# Interface changes in an antibody Fv directed at a ribonuclease P protein

## The starting interface

The starting design was an antibody Fv modelled against the ribonuclease P protein component of a candidate division KSB1 bacterium. All structures and binding outcomes described here came from computation, and none was measured.

Target sequence: MHSAKLYSLKAGERLRGRKEFDELFQKGKRLTGKFVVIYYLPNNKRKVGFTVSKHYRRAVDRNRIKRLLREVYRQNKTLFKGRFIFFAKYSKPLPQYSQILADVLTLGQQIENH

Starting design: VH: EVQLQESGPSLVKPSQTLSLTCSVTGDSISTRYWSWIRKFPGNKLEYMGYIGGSGNTYYHPSLKSRISITRDTSKNQHYLQLSSVTTEDTATYYCANFNPEYWGEGTLVTVSA VL: DIVLTQSPATLSVTPGDSVSLSCRASQSIDNSLHWYQQKSHESPRLLIKYATQLQSGIPSRFSGSGSGTDFTLSINSVETEDFGMYFCQQLVSLNRTFGGGTKLEIK

This is the structural model for those sequences.
């Protein structure tokens, strides 16, 4: 395991409030996989948000999927410089870590400097 | 520009361990995911697995008991080890990035008594 | 696991012909499919990303279509440098499975 600082998710790194989210949804580059959509704008500081489809009706399911998104991002922060929203699309059955990881890694390779 | 080059022995005896090196230039291996893929005689491709920036790995289930992918970030190299080889492991071995978009030139490894 | 079936196994054509190569997935993969070309003695080359997105540097005579389970790679007016193997690859699972390939050869 690398240093805890390298893989931590700090409060200052999170997108805050409707305005920051709306800017990315409206102006961000949109990359779509089977399970995950990534919205991206360049920035010299990291900012990240995690959202899920409203079609997940149970709070426990939404919270579980958000936790999977956060963990995939946390373990792969070096791939993601700038401002991001990670959105989990509706999937039945619920997406597993490996499915979210596959999408995030494949889409992330498209973002890096192009 | 990212460039990848495979190196290692071209001939391995059955039951031995196949060991290959991928040397990467133009990018740091510690910030990316890197793949091993092989092509069998008969033009079949198999995705073998990857190593990520934190050293985390994934292996194709059919190889999981025999495969190891490791790295040395100071040399900017990653390595494939495949144990207990048989003639069925004869293939051209490629290292590549994750997509994959960038591929090494490939190295033919023949497993023969 | 996801199985990709490519057809035909071999396609014999004359330069100038337009051709279509098929890749069928055993379950829906939406648009999460790449196409590759591999000529003799060369490494694979990425042609099409996410079923339809032409990779930079690839001639416009190549195109991809389809989604879900049925995908097509089309080559409009085959050129002599296009002969070789063509593979599809699924991106949904970490196994990142390739299809069995289609050999495009001169008639």
């Amino acid at each position: 395991m690398h240093s805890a600082k390298l893989y931590s998710l700090k409060a200052g790194e999170r997108l805050r409030g409707r305005k920051e989210f709306d800017e990315l949804f409206q102006k961000g580059k949109r990359l779509t996989g089977k399970f995950v959509v990534i919205y991206y704008l360049p920035n010299n500081k990291r900012k990240v948000g995690f959202t899920v489809s409203k079609h997940y009706r149970r709070a426990v399911d939404r919270n579980r999927i958000k936790r999977l998104l956060r963990e995939v991002y946390r373990q792969n922060k070096t791939l993601f410089k700038g401002r991001f929203i990670f959105f989990a699309k509706y999937s039945k059955p619920l997406p597993q870590y490996s499915q979210i990881l596959a999408d995030v890694l494949t889409l992330g390779q498209q973002i890096e400097n192009h | 520009e990212v460039q990848l080059q495979e190196s290692g022995p071209s001939l391995v005896k059955p039951s031995q361990t196949l060991s290959l090196t991928c040397s990467v230039t133009g990018d740091s291996i510690s910030t990316r995911y890197w793949s091993w893929i092989r092509k069998f005689p008969g033009n079949k491709l198999e995705y073998m697995g990857y190593i990520g920036g934190s050293g985390n790995t994934y292996y194709h289930p059919s190889l999981k008991s025999r495969i190891s992918i490791t790295r040395d970030t100071s040399k900017n190299q990653h390595y494939l080890q495949l144990s207990s080889v048989t003639t069925e492991d004869t293939a051209t071995y490629y290292c590549a990035n994750f997509n994959p978009e960038y591929w090494g030139e490939g190295t033919l490894v023949t497993v023969s008594a | 696991d996801i199985v990709l079936t490519q057809s035909p196994a071999t396609l014999s054509v004359t330069p100038g012909d337009s051709v279509s190569l098929s890749c069928r997935a055993s379950q829906s993969i939406d648009n999460s499919l790449h196409w590759y070309q591999q000529k003799s003695h060369e490494s694979p080359r990425l042609l099409i990303k996410y079923a339809t997105q032409l990779q930079s540097g690839i001639p416009s005579r190549f195109s991809g279509s389809g989604s879900g389970t049925d995908f097509t790679l089309s080559i409009n007016s085959v050129e002599t440098e296009d002969f070789g193997m063509y593979f599809c690859q699924q991106l949904v699972s970490l196994n990142r499975t390739f299809g069995g390939g289609t050999k495009l050869e001169i008639k």

Numbering is sequential along each chain. Antibody residues are marked VH or VL, and unmarked residues belong to the target.

The Fv lay along the target's C-terminal helix. VL Leu94 covered Ser98 and Ala102, VH Phe98 rested against Leu105, Thr106 and Gln109, and VH Asn99 also met Gln109. VL Tyr50 spanned Thr106, Leu107 and Gln110, VL Arg96 hydrogen-bonded to Thr106, and VH Arg32 formed a salt bridge with Glu112.

On one flank, VH Tyr33 hydrogen-bonded to Asn76 and lay against Leu79 and Leu105, while VH Ser54 reached Tyr7. On the other, VL Asp30 paired with Lys34 in a target loop, and VL Val92 met Lys34 and Phe35. Each variant was compared with the parent sequence, meaning the best design up to that point.

## The helical face and the Lys34 loop

VH Y33E+F98Y ranked far lower than the parent sequence. The original rings both lay against Leu105, and the changes brought a carboxylate and a hydroxyl toward this hydrophobic patch. Burying polar groups may have been costly, but the variant had no reliable pose in which to check.

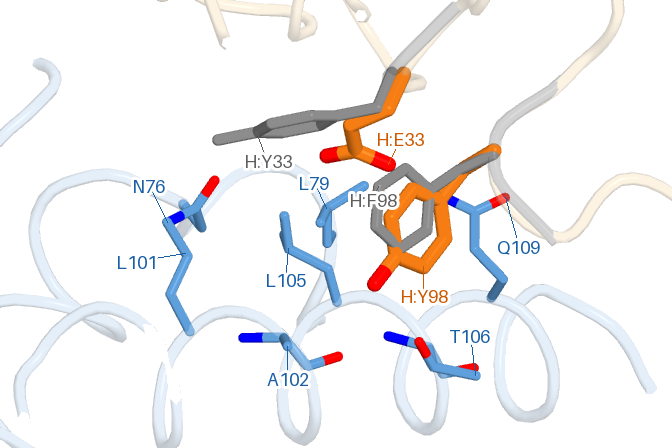
VH Y33E+F98Y laid onto the parent pose near Asn76, Leu79, Leu105 and Gln109, with old side chains gray, new ones orange and target residues blue. Dashes in these pictures mark polar contacts in a single prediction; the discussion ignores those that don't recur across predictions.

VL S28Y+V92T was expected to hurt binding severely. VL Ser28 had only grazed Lys34, whereas VL Val92 sat against Lys34 and Phe35. Threonine keeps valine's shape but trades a methyl for a hydroxyl, plausibly a poor match for Phe35. The bulky tyrosine could equally have prevented a dependable placement.

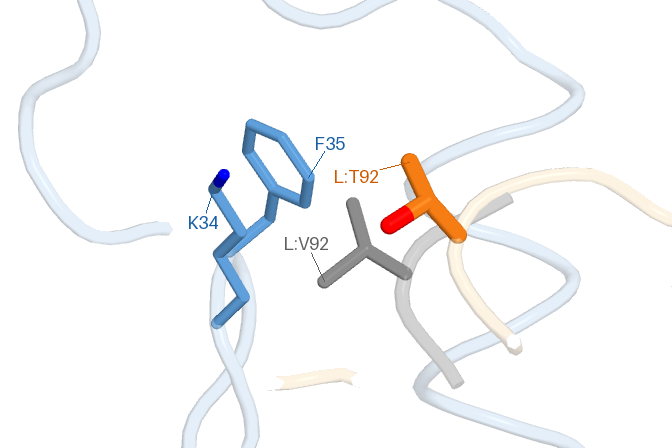
VL V92T beside Lys34 and Phe35.

A steep drop in rank followed VH S54T+VL L94G. Threonine added a methyl near Tyr7, and glycine removed the side chain that had covered Ser98 and Ala102. Lost nonpolar coverage and a more flexible loop could explain why the complex became uncertain.

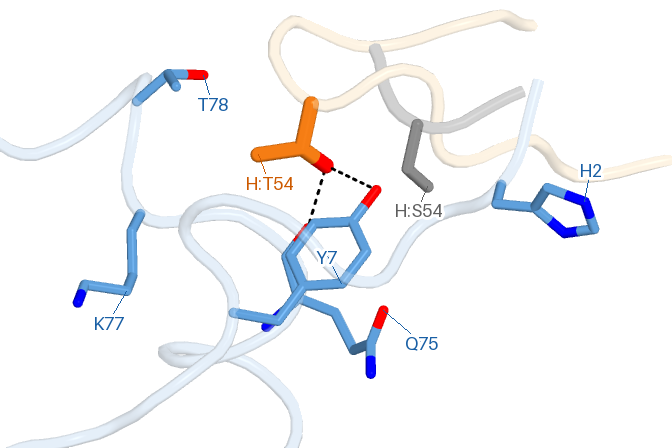
VH S54T near Tyr7, Gln75 and Thr78.

VL Q53E+V92S also ranked much lower and yielded no trustworthy pose. Glutamate placed a charge where VL Gln53 had brushed Gln110, and serine gave up valine's methyl groups beside Lys34 and Phe35. Like the threonine variant, it suggested a nonpolar preference at VL position 92 without isolating one.

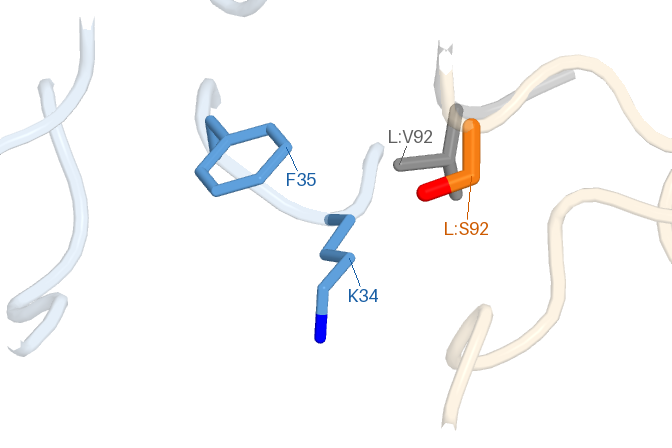
VL V92S laid onto the parent pose beside Lys34 and Phe35.

The prediction for VL I29T+Y50I was a large loss of binding, with the Fv's position unresolved. VL Ile29 had been marginal to Lys34, but VL Tyr50 spread across Thr106, Leu107 and Gln110. A branched isoleucine probably could not cover the same area as a flat ring.

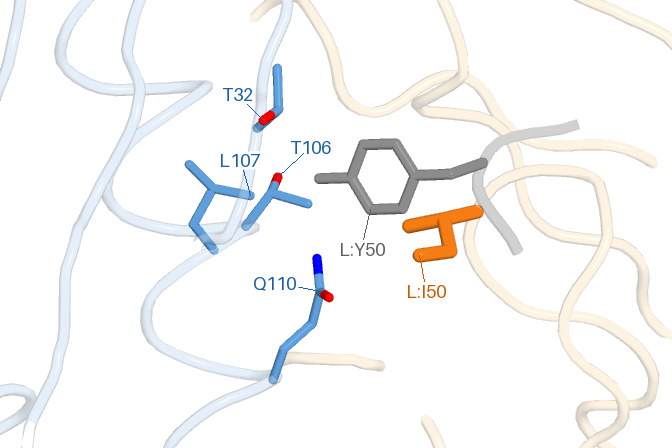
VL Y50I facing Thr106, Leu107 and Gln110.

## VH CDR1, VH CDR2 and VL CDR3

VH Y33Q+VL L94M fell far below the parent sequence. Glutamine could in principle still bond to Asn76, but it offered Leu79 and Leu105 a polar amide. Methionine kept VL position 94 hydrophobic while losing leucine's branched shape over Ala102. No credible pose emerged to distinguish these effects.

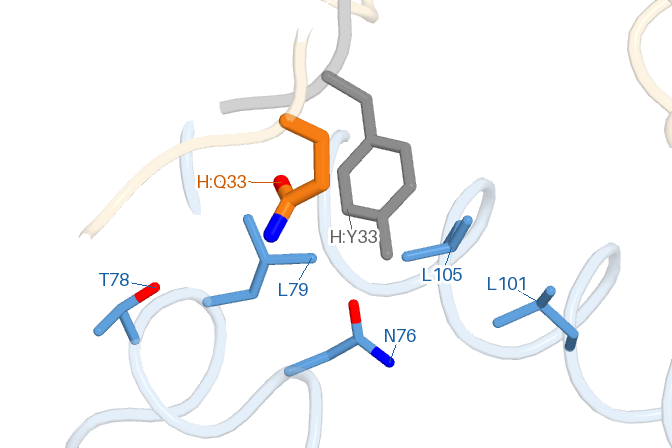
VH Y33Q near Asn76, Leu79 and Leu105.

VH S54F+VL S93W was expected to hurt considerably. Large aromatics replaced serines that had contacted Tyr7 and skimmed Ala102, respectively. Crowding at either site might account for the failure to settle on a binding mode.

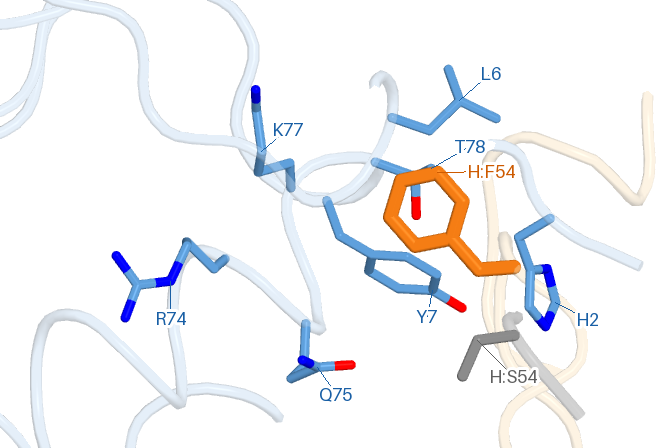
VH S54F among His2, Tyr7, Gln75 and Thr78.

With VL L91F+L94P, the rank again dropped sharply and the docking was unreliable. Phenylalanine enlarged a residue at the fringe of Ala102 and Thr106. Proline shortened the side chain over Ser98 and Ala102 and constrained the backbone, so the pair may have distorted CDR3.

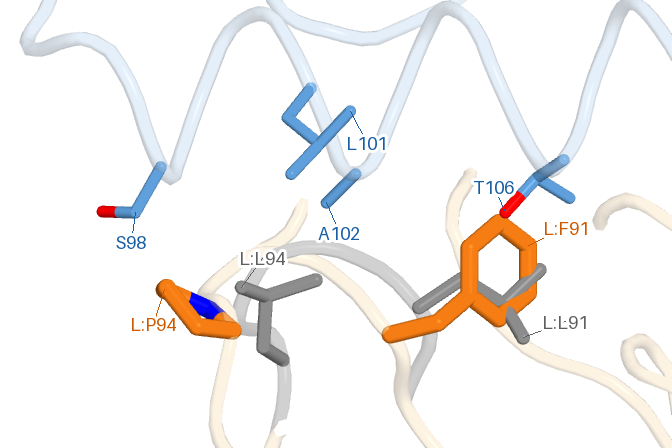
VL L91F+L94P laid onto the parent pose near Ser98, Leu101, Ala102 and Thr106.

VL L91I+R96K ranked far lower, with no well-defined complex. Both changes were conservative, but isoleucine branches closer to the backbone than leucine, and lysine lacks arginine's planar array of donors. The hydrogen bond from VL Arg96 to Thr106 may have required that geometry as well as the reach.

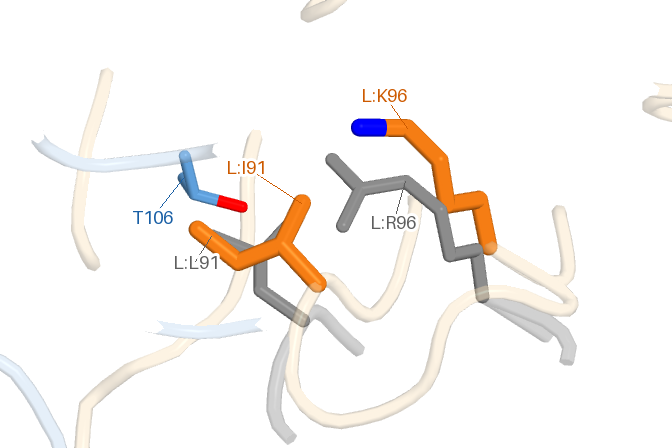
VL L91I+R96K beside Thr106.

## Around Thr106 and Gln109

VH F98I+VL N31K ranked higher and became the parent sequence. VH Ile98 retained Gln109 but gave up the ring's contacts with Leu105 and Thr106. VH Asn99 now lay against Thr106 and hydrogen-bonded to its backbone, and VL Leu91 also closed onto Thr106. VH Tyr33 kept its bond to Asn76 but no longer nestled against it.

VL Asn31 had faintly touched Thr32, and the new lysine made no persistent target contact. The gain may have come from the neighbours' rearrangement, and could not be assigned to either change.

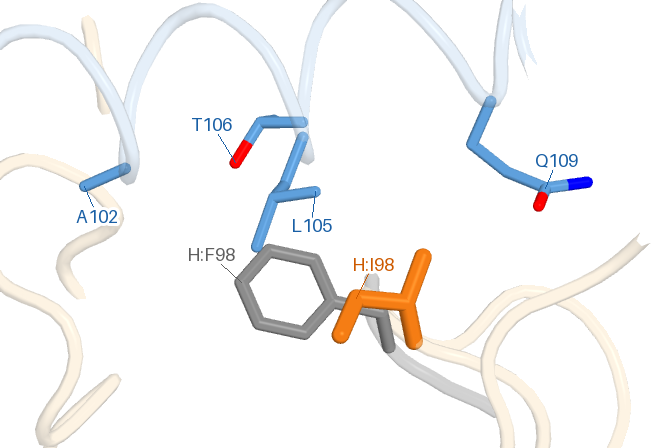
VH F98I facing Ala102, Leu105, Thr106 and Gln109.

VH E101D+VL S32R was expected to hurt badly. Aspartate shortened a residue on the edge of Gln109, while arginine replaced a serine close to Gly33, Lys34 and Asp103. Although it might have paired with Asp103, its bulk and its charge near Lys34 could have outweighed that. The pose was too uncertain to tell.

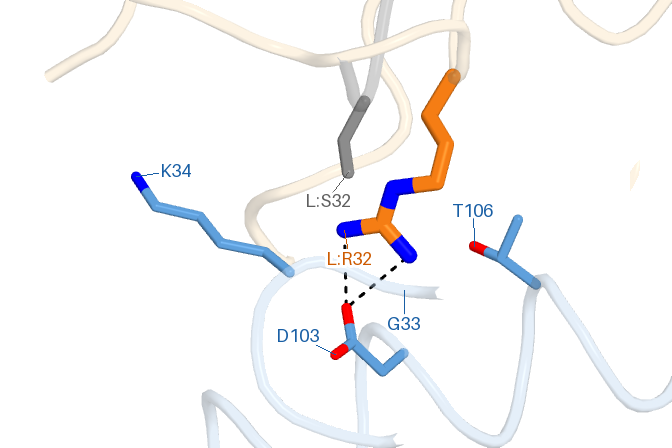
VL S32R near Gly33, Lys34, Asp103 and Thr106.

VL I29L+R96S ranked much lower, and its placement was doubtful. Leucine reshaped a residue that scarcely met Lys34, and serine was probably too short to replace arginine's bond to Thr106. This agreed with the lysine variant, although each carried a second change.

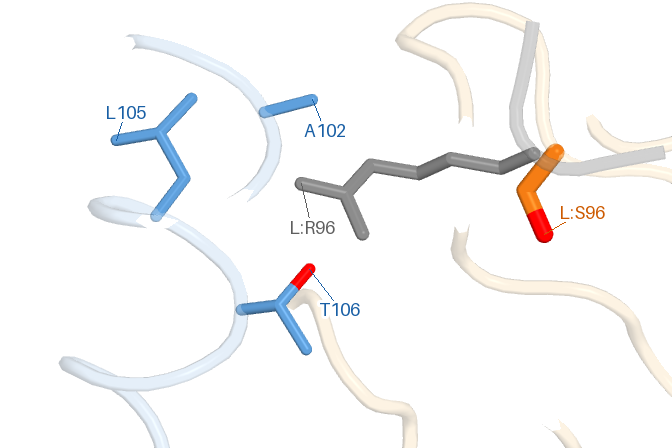
VL R96S near Ala102, Leu105 and Thr106.

A large fall in rank accompanied VL I29W+L91T, which produced no convincing complex. Threonine reduced the nonpolar surface that VL Leu91 now presented to Thr106. Tryptophan may have disturbed CDR1, since an isoleucine at this position commonly points inward and supports the loop.

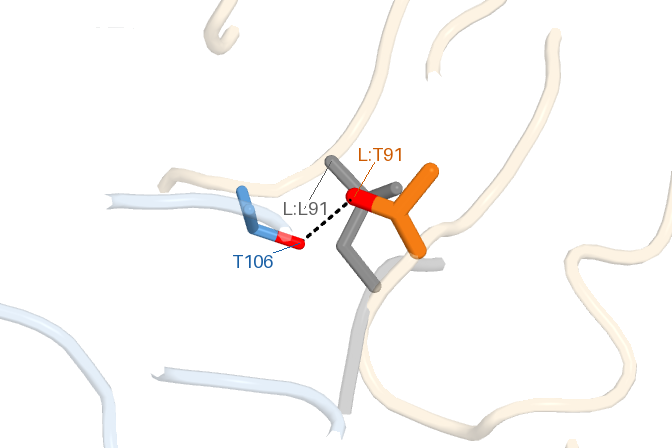
VL L91T beside Thr106.

VH Y33V+I98F was expected to help, and it replaced the parent sequence. VH Val33 kept the contact with Leu79 but lost Leu105 and the hydrogen bond to Asn76. The restored VH Phe98 covered Leu105, Thr106 and Gln109, and its backbone bonded to Gln109. VH Ser54 gained a bond to the Gln75 backbone, while VH Asn99 released Thr106.

Tyrosine's hydrogen bond was thus dispensable here. A compact nonpolar residue may have let VH CDR2 settle closer while the ring took over Leu105, but the individual contributions remained unknown.

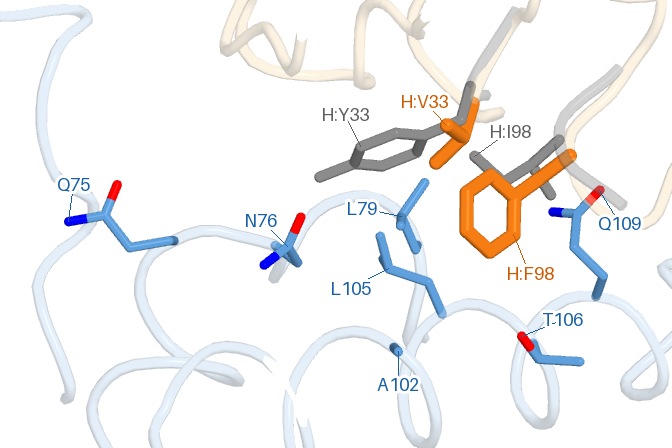
VH Y33V+I98F with Gln75, Asn76, Leu79, Leu105, Thr106 and Gln109.

## The flanks of the site

VL S32Q+Y50F ranked higher and was carried forward as the parent sequence. Glutamine made firm contact with Gly33, which serine had only approached, possibly by filling the gap without adding charge. VL Phe50 kept tyrosine's contacts with Thr106, Leu107 and Gln110, suggesting that they depended on the ring and not the hydroxyl. Framework residue VL Lys49 also acquired a hydrogen bond to Gln110.

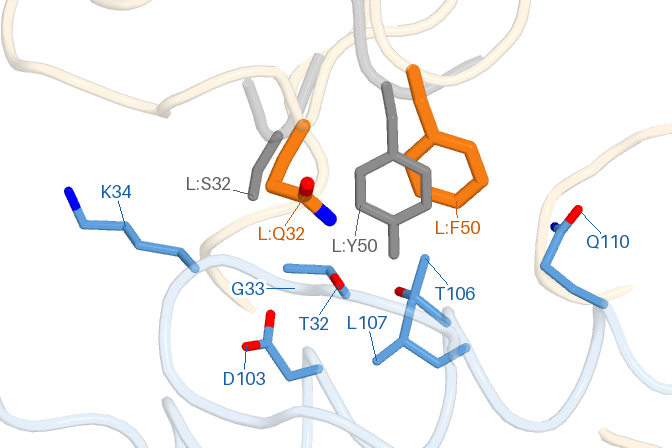
VL S32Q+Y50F near Gly33, Lys34, Thr106, Leu107 and Gln110.

VH G53N+N56L was expected to hurt greatly and left the pose undetermined. Asparagine added a side chain where glycine had passed close to Thr78 and Leu79, perhaps crowding the site or straining the turn. Leucine could not form the hydrogen bond that VH Asn56 made to Asn76 in the parent sequence.

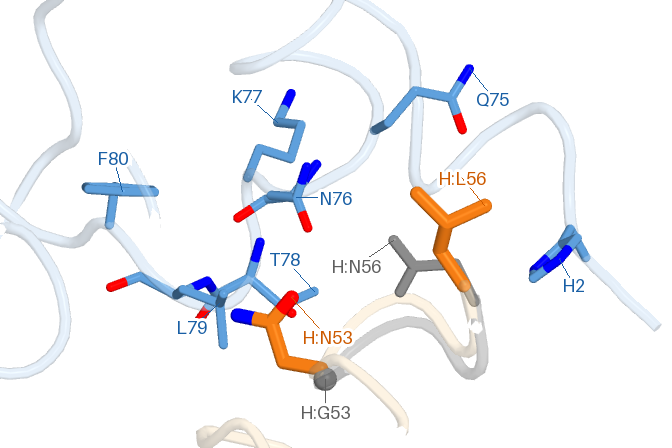
VH G53N+N56L laid onto the parent pose near Asn76, Thr78 and Leu79.

Reverting two residues, VH V33Y+VL Q32S, gave a far lower rank. It returned a large ring beside Leu79 and withdrew the glutamine from Gly33. Both restored residues had been accommodated in earlier designs, so the contacts did not explain the loss of a reliable pose. Their effect apparently depended on the surrounding sequence.

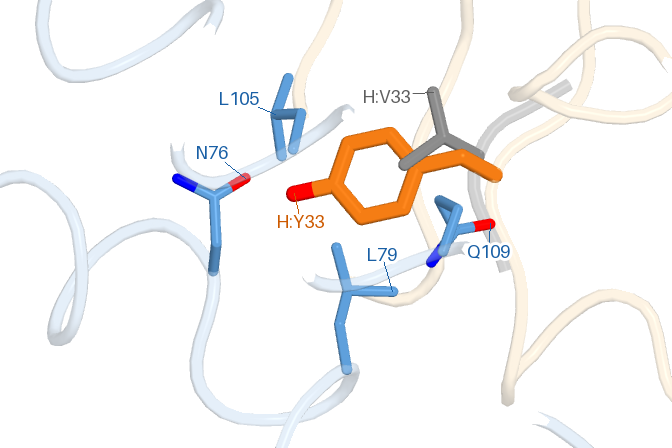
VH V33Y laid onto the parent pose near Asn76, Leu79 and Leu105.

VH I29V+VL N95L ranked about level, and the parent sequence was kept. Neither position contacted the target consistently before or after. Elsewhere, VH Thr31 met Thr78 and VH Asn99 regained Thr106, including the backbone bond. The bonds from the VH Ser30 backbone to Thr78 and from VH Asn56 to Asn76 were lost, so these shifts may have offset one another.

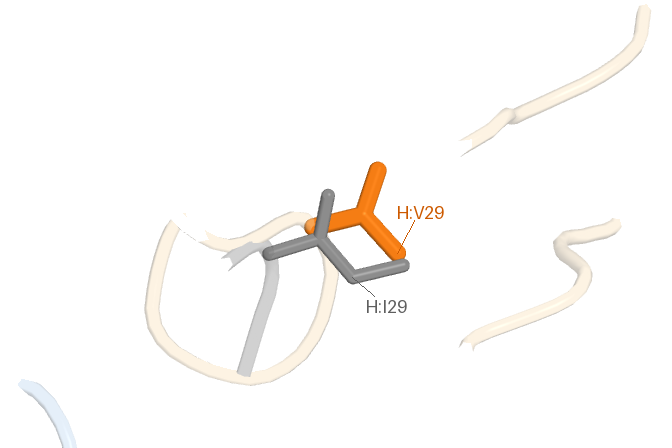
VH I29V, with no target residue close enough to be drawn.

## The complete interface

The best design carried VH Y33V and VL N31K+S32Q+Y50F. It ranked far higher than the starting design, and its interface was predicted with confidence.

Final design: VH: EVQLQESGPSLVKPSQTLSLTCSVTGDSISTRVWSWIRKFPGNKLEYMGYIGGSGNTYYHPSLKSRISITRDTSKNQHYLQLSSVTTEDTATYYCANFNPEYWGEGTLVTVSA VL: DIVLTQSPATLSVTPGDSVSLSCRASQSIDKQLHWYQQKSHESPRLLIKFATQLQSGIPSRFSGSGSGTDFTLSINSVETEDFGMYFCQQLVSLNRTFGGGTKLEIK

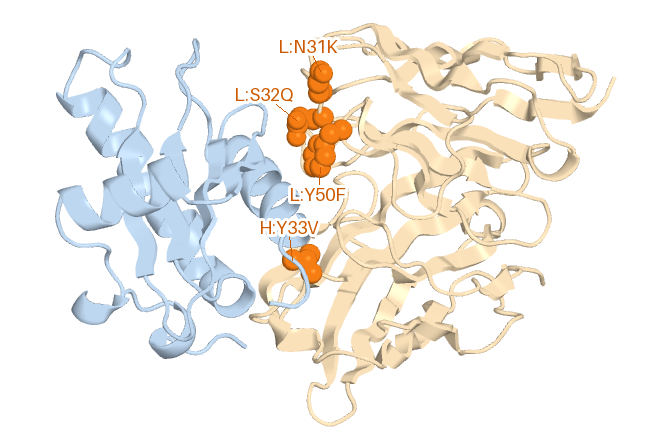
The whole final complex, with the target pale blue, the Fv pale orange and side chains that differ from the start shown as orange spheres.

The predictions favored broad nonpolar coverage of the C-terminal helix. In the final model, aromatic rings at VH Phe98, VH Tyr50 and VL Phe50 covered the stretch from Leu105 to Gln110, although isoleucine also served at VH position 98. VL Leu91 met Thr106, and VL Leu94 covered Ser98, Leu101 and Ala102. The long donors VL Arg96 and VL Lys49 bonded to Thr106 and Gln110.

On the VH flank, the favored arrangement was a compact hydrophobe, VH Val33, against Leu79, with VH Gly53 retained and small polar residues, VH Ser54 and VH Asn56, bonding to Gln75 and Asn76. The target loop was best matched by neutral VL Gln32 at Gly33, with acidic VL Asp30 and nonpolar VL Val92 at Lys34.

Because changes came in pairs, the cautions apply to combinations. The predictions disfavored variants with glutamate or glutamine at VH position 33, larger residues at VH positions 53 and 54, arginine at VL position 32, or isoleucine in place of the ring at VL position 50. They also disfavored every variant that replaced VL Ile29, Leu91, Val92, Leu94 or Arg96, even conservatively.